# Binding the strands of a polymer-forming cytoskeletal protein

A methionine stood out at this site on the target, a polymer-forming cytoskeletal protein from the FCB group of bacteria. Its flexible, nonpolar side chain lay among strands that also presented valines, lysines and glutamates.

Target sequence: MQTKEKPTYTIIGTTTVIDGPVHVNGDIIIGGTIKSNIDAKGTVRIPEGGLVDGNIRAKEVHLNGRVTKGIYADEKIVLGIKSEFSGELVTKKLVVEEGAQISGKMQVTEKKANKIIESVNESE

Starting 86-residue minibinder: GFMTFSQTLTVTDESTGEEHSGEFILRSRRPSERNLRRMRDLAHRWVDNVGENYGLSERQVRRLHRSVDRQFRRLRRRLRRRLRRQ

Predicted complex (target, then binder):
Amino acid sequence: MQTKEKPTYTIIGTTTVIDGPVHVNGDIIIGGTIKSNIDAKGTVRIPEGGLVDGNIRAKEVHLNGRVTKGIYADEKIVLGIKSEFSGELVTKKLVVEEGAQISGKMQVTEKKANKIIESVNESE
Amino acid sequence: GFMTFSQTLTVTDESTGEEHSGEFILRSRRPSERNLRRMRDLAHRWVDNVGENYGLSERQVRRLHRSVDRQFRRLRRRLRRRLRRQ
């Protein structure tokens, strides 16, 4: 007997507008417009054309559309070549593809940790 | 191929000894002299942002800026070598 696992995720189509907060216990793909905050336990993906007029909290955020406020991802934010972003980014790992339009603060790791700065790595 | 700039920053909370690490990555799939300059400028902006956010000393910030310049000089040299082979 074969057991299939189905990931739980939500897809918001390109013509959809949601005027209110969105809470997802899983992953979400936002092709349309969300006019409020998003809180997801998994990955938020915003392809080109997608718009979030609010803050995003998630495990990972992959942006190729537009976000107007802050992005707070526990593990990773990827700003793709088509992304438009102005605001605060907080995450452990920030990947920016050349071409992304970024304005505002880029913070990697928690905002409250400071005082002693260790080590700098060089890329190969 | 593409070219990548990567920088790790580790911050230790003096009062608890707890470490917090972050990684900043800039990536270009079609590198050019212009695109590398844009990436370098963004990396310098990132250094200023983290300097402010974590209260880094002027010496620490200068060290990070120099590291960015060194890494982008290496990337630019690699790009020029790649273009000569074409």

Every structure and binding outcome here was predicted, with no experimental measurement behind it.

In the starting design, the binder's second strand paired with target residues Lys92 to Glu98 through backbone hydrogen bonds. Its first helix set Trp46 against the target methionine, Met106, while its first strand and second helix met the target's C-terminal stretch. Each new design was made from the best design so far and compared with it.

## The binder's strands and the rim of the site

Consider F24D, which was predicted to hurt binding severely. Phe24, on the binder's second strand, had rested against target Leu94, whereas the aspartate variant could not be placed reliably on the target. A small, charged group probably made a poor partner for that leucine. Phenylalanine stayed.

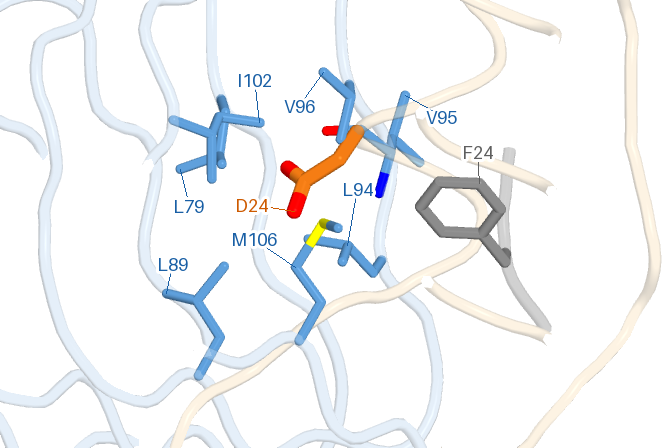
F24D laid onto the earlier design's pose, with the old side chain gray, the new one orange and target residues, including Leu94, Val96 and Met106, blue. Dashes in these pictures mark polar contacts in a single prediction; the text counts only contacts that most of the models share.

According to the prediction, E14A bound about as well as the starting design. Both glutamate and alanine at this binder loop position lay against target Lys115, suggesting that the negative charge contributed little. The mutation was not kept.

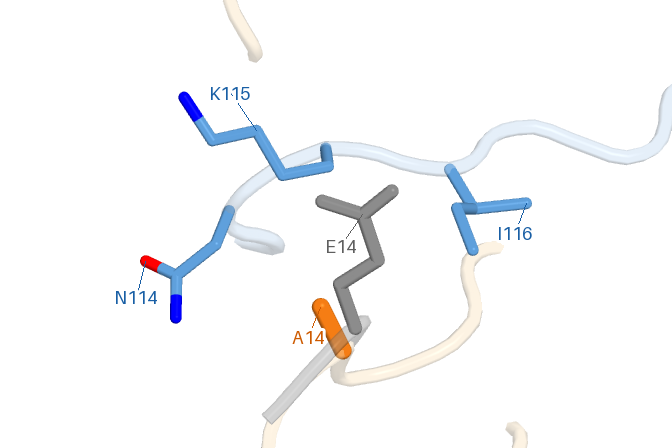
E14A beside target Asn114, Lys115 and Ile116.

With Q60R, the modelled complex seemed about as tightly bound. Gln60, on the binder's second helix, had no lasting contact with the target, and arginine only grazed target Ile117 and Glu118, forming no salt bridge. The starting design remained the best so far.

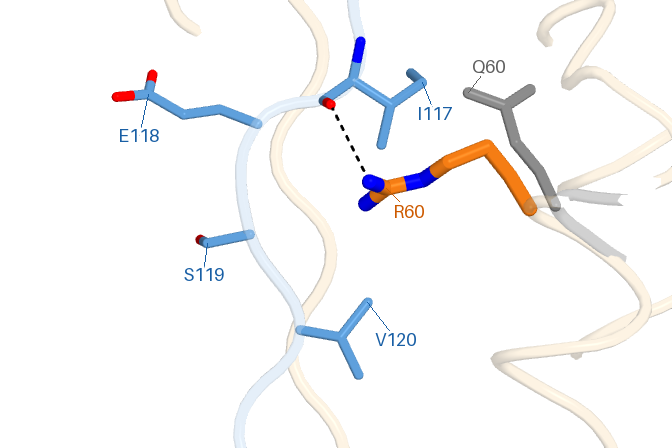
Q60R near target Ile117 and Glu118.

## The first helix and the methionine strand

In simulations of the complex, N53Q was predicted to bind more favorably than the starting design. Asn53, on the binder's first helix, had hydrogen-bonded to target Gln107. Glutamine, one methylene longer, still lay against Gln107 but bonded to the backbone of target Val108 and Thr109, while binder Tyr54 gave up its bond to the Thr109 backbone.

Along the same helix, Leu42 gained contact with target Val96, and Arg45 with target Met106 and the Gly104 backbone. The extra reach may have helped the whole helix settle. N53Q was carried forward.

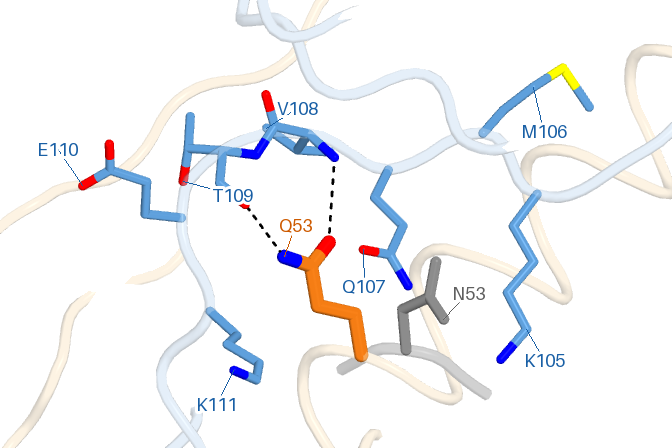
N53Q alongside target Gln107, Val108 and Thr109.

All told, L42W was predicted to bind far more weakly. Binder Leu42 had nestled against target Val96 and Met106. Tryptophan kept both and added Ile102, but binder Arg45 lost its hold on target Gly104 and Met106, and binder Asn49 left target Lys105. The bulky ring probably wedged the helix away. Leucine was retained.

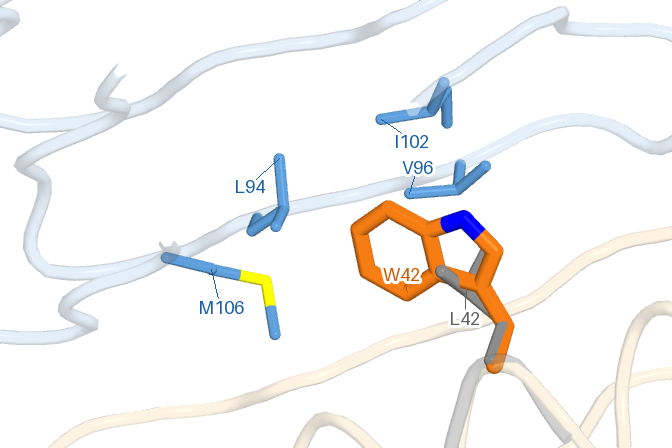
L42W among target Leu94, Val96, Ile102 and Met106.

## The target's C-terminal stretch

Take T8R, which left predicted binding essentially unchanged. Thr8, on the binder's first strand, had hydrogen-bonded to both the backbone and side chain of target Asn121. Arginine merely brushed target Ser119 to Asn121, so those bonds seemed dispensable, perhaps because water could replace them. The mutation was set aside.

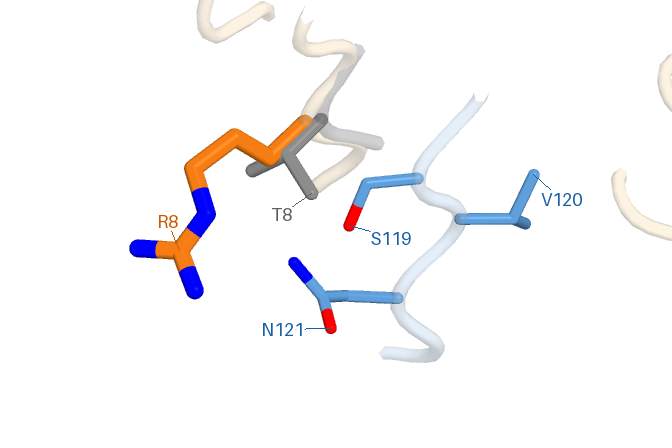
T8R next to target Ser119, Val120 and Asn121.

The prediction had Q71N binding worse than the best design so far. On the binder's second helix, Gln71 had skimmed target Glu122 and Ser123, and asparagine skimmed Asn121 and Ser123. These faint contacts explained little. Farther away, binder Asn49 stopped packing against target Lys105 and Met106, and binder Gln53 lost its bond to target Thr109, hinting at an indirect effect. Gln71 stayed.

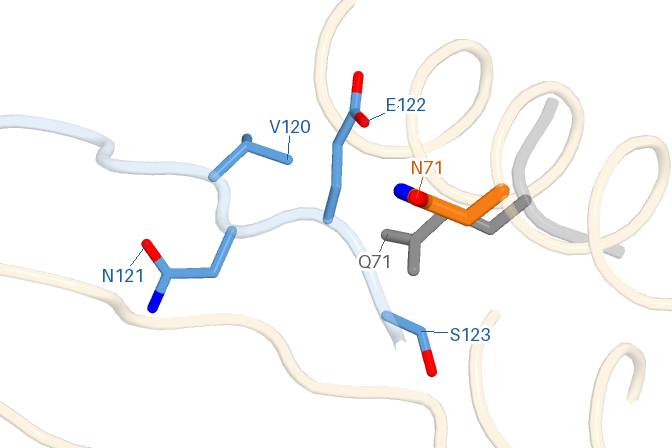
Q71N near target Asn121, Glu122 and Ser123.

## Around target Val96 and Met106

With L42K, the modelled complex seemed more loosely bound. Lysine traded the binder leucine's contacts with target Val96 and Met106 for a hydrogen bond to the Ala100 backbone. Binder Arg45 also lost its bonds to target Ile102 and Gly104. Together with the tryptophan result, this suggested a spot suited to a medium-sized, nonpolar side chain, and leucine remained.

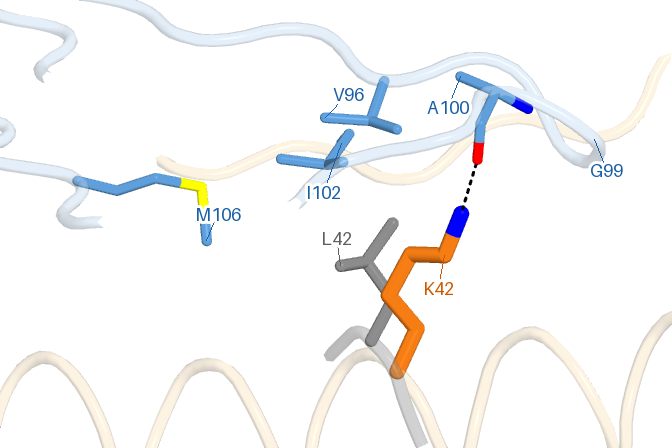
L42K with target Val96, Ala100, Ile102 and Met106.

In simulations, L26V was predicted to bind more favorably than the best design so far. Both side chains, on the binder's second strand, sat against target Val96. The contacts did not explain the gain: binder Asn35 lost a hydrogen bond to target Glu98, and binder Asn49 lost some packing. Valine's branched side chain favors strand geometry and may have steadied the pairing. L26V was kept alongside N53Q.

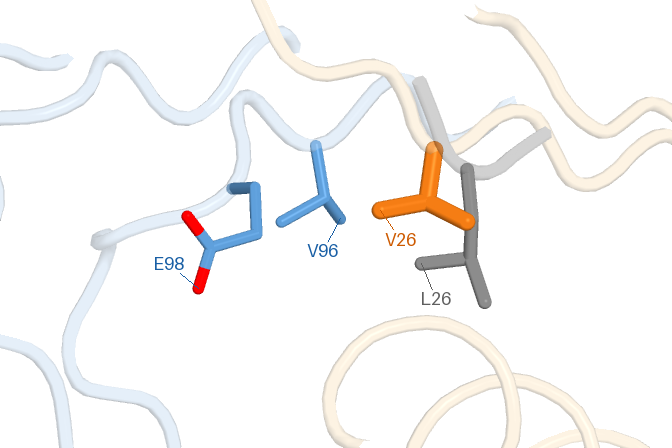
L26V beside target Val96 and Glu98.

Taken together, N49Q and V50Q made no clear difference to predicted binding. On the binder's first helix, Gln49 kept asparagine's bond to the target Met106 backbone and added one to Gly104. Gln50 replaced valine's glancing contacts with bonds to the backbone of target Met106 and Val108.

Meanwhile, binder Val26 and Arg45 lost packing against target Val96 and Met106, respectively, and binder Gln53 lost its bond to Val108. Gains and losses may have cancelled, and neither mutation was kept.

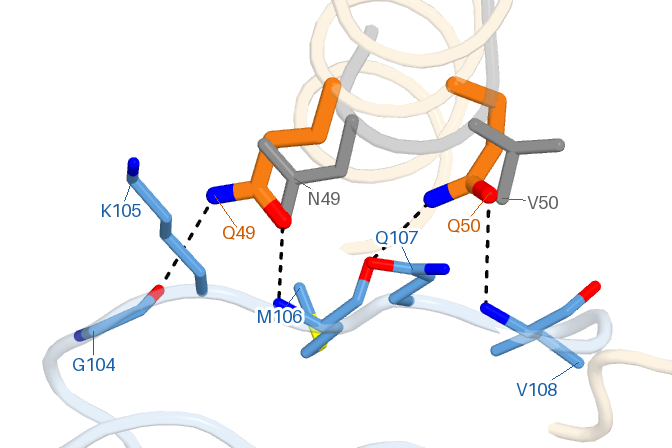
N49Q and V50Q along target Gly104 to Val108.

## The strand contacts and the target's glutamates

Now consider Q7N, which was predicted to hurt binding. On the binder's first strand, Gln7 had lightly touched target Asn121, and the shorter asparagine lightly touched Ser119 instead. Binder Phe5 and Ser6 gained contacts with target Val120 and Asn121, suggesting a shifted strand but leaving the penalty unexplained. Glutamine stayed.

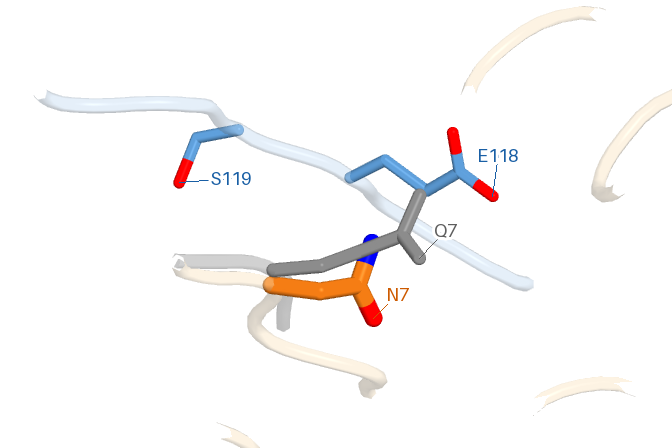
Q7N near target Glu118 and Ser119, with the old binder laid onto the new pose.

According to the prediction, R27Y with E52D bound better than the best design so far. On the binder's second strand, tyrosine preserved arginine's backbone pairing with target Val96 and Glu98. It exchanged the salt bridge to target Glu97 for a hydrogen bond and spread its packing across Val95, Val96 and Glu97. A ring tipped with a hydroxyl can suit such a mixed nonpolar and acidic surface.

On the first helix, Asp52 lost glutamate's faint contact with target Lys105. Elsewhere, binder Arg29, Arg38 and Tyr54 settled against target Glu97, Glu98 and Glu110, respectively. This design alone could not divide the credit, and both mutations were carried forward.

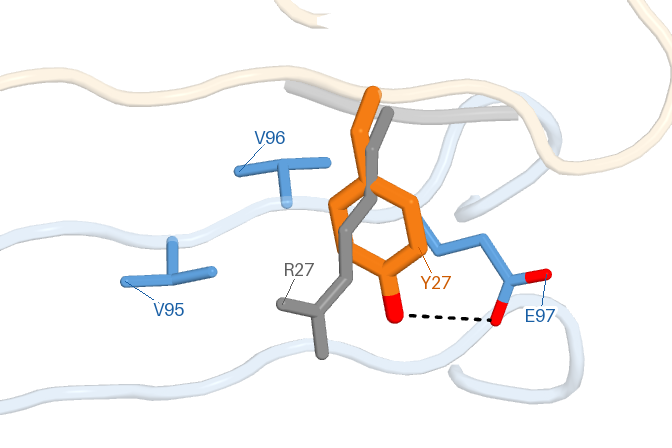
R27Y against target Val95, Val96 and Glu97.

With Y27K and S67Y, the modelled complex seemed far more loosely bound. Binder Lys27 kept only the backbone pairing, and the packing just gained by Arg29, Arg38 and Tyr54 disappeared. On the second helix, where serine had made no steady contact, Tyr67 lay against target Asn121 and bonded to its backbone. Losing the ring at position 27 plausibly mattered, but either mutation could have contributed. Both were dropped.

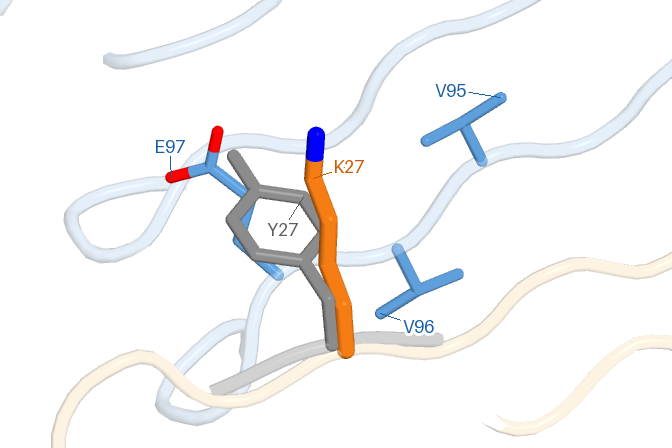
Y27K against target Val95, Val96 and Glu97.

In simulations, Q60V was computed to bind about as favorably as the best design so far. Valine rested against target Glu118, where binder Gln60 had lacked a steady partner, while binder Arg78 lost its salt bridge to target Glu124. With glutamine, arginine and valine faring alike, this position appeared tolerant. Gln60 stayed.

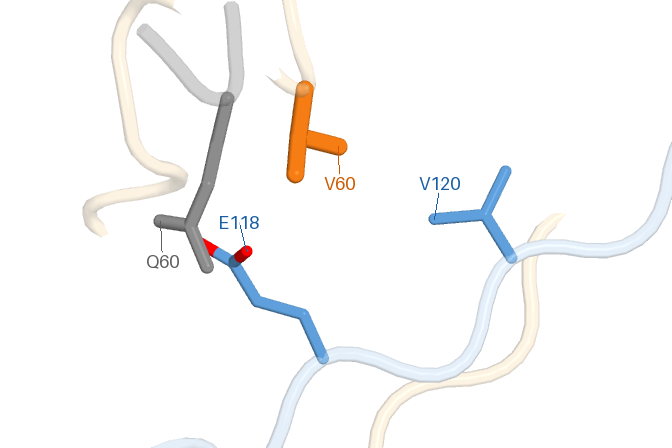
Q60V near target Glu118 and Val120.

Overall, M39Y was expected to bind far more weakly. Met39, on the binder's first helix, had leaned on target Glu98, and the tyrosine variant yielded no trustworthy arrangement of the complex. A rigid ring may not have fitted where flexible methionine did. The mutation was rejected.

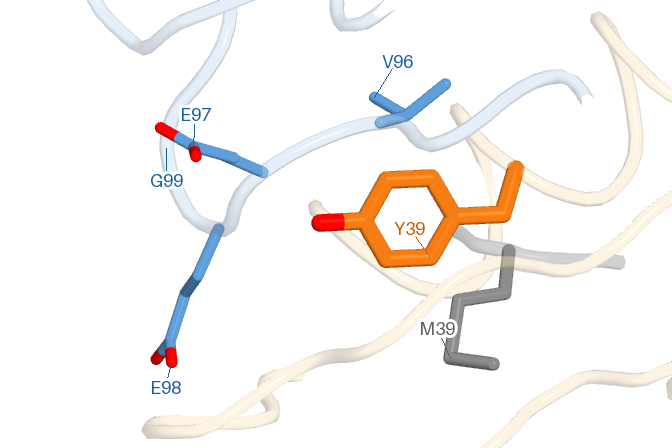
M39Y beside target Val96 to Gly99.

Turn to Y27R, which was predicted to hurt binding. Restoring the binder's arginine recovered the salt bridge to target Glu97 but gave up packing against Val95 and Val96, and binder Arg29 lost its own bridge to Glu97. Because Asp52 remained, this comparison isolated position 27 and supported a benefit from tyrosine itself. Tyr27 was retained.

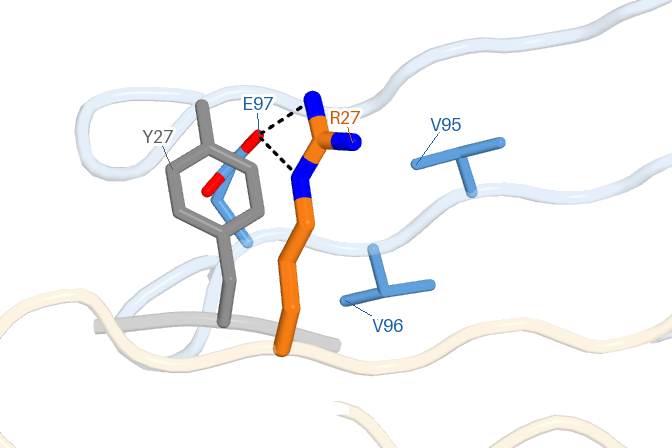
Y27R against target Val95, Val96 and Glu97.

With Q7N and L56Q, the computed complex seemed less tightly bound. Binder Asn7 swapped a faint contact with target Asn121 for a hydrogen bond to Ser119. In the loop between the binder's helices, Leu56 had pressed against target Ile116, which polar glutamine scarcely reached. Since Q7N had already been unfavorable alone, the cost of L56Q remained uncertain. Neither was kept.

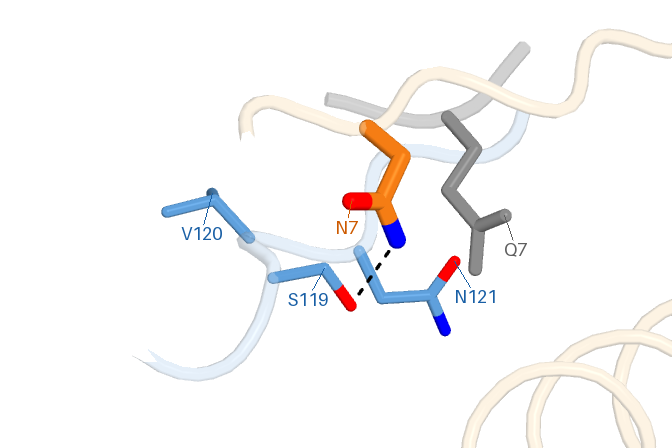
Q7N near target Ser119, Val120 and Asn121.

## The whole interface

The best design overall carried L26V, R27Y, E52D and N53Q. It was predicted to bind far better than the starting design, with a confidently modelled interface.

Final sequence: GFMTFSQTLTVTDESTGEEHSGEFIVYSRRPSERNLRRMRDLAHRWVDNVGDQYGLSERQVRRLHRSVDRQFRRLRRRLRRRLRRQ

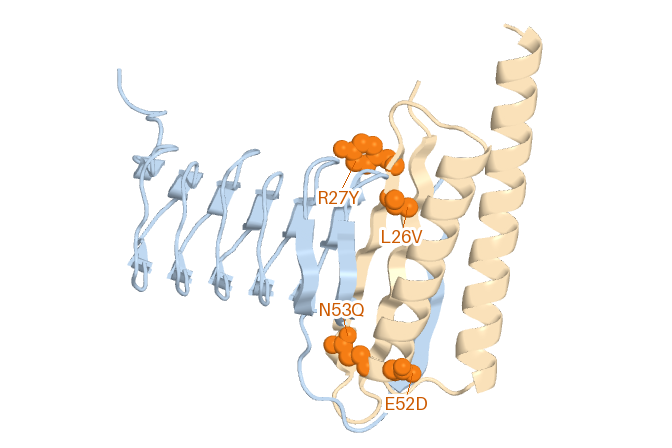
The final complex, with the target pale blue, the binder pale orange and side chains that differ from the start as orange spheres.

The predictions favored a binder strand paired with target Lys92 to Glu98, carrying phenylalanine at 24 against Leu94, compact valine at 26 against Val96, and tyrosine at 27 across Val95 to Glu97. On the binder's first helix, they favored flexible methionine at 39, medium-sized leucine at 42, and a glutamine at 53 long enough to reach the target's backbone. Binder Arg45 and Trp46 also met target Met106, although neither was varied.

The changes to avoid were a negative charge at binder position 24, a positive charge at 42, bulky rings at 39 or 42, a return to arginine at 27, and shortening the glutamines at 7 or 71. The mutations tried at 8, 14 and 60 mattered little, and extra hydrogen bonds from 49 and 50 brought no net predicted gain.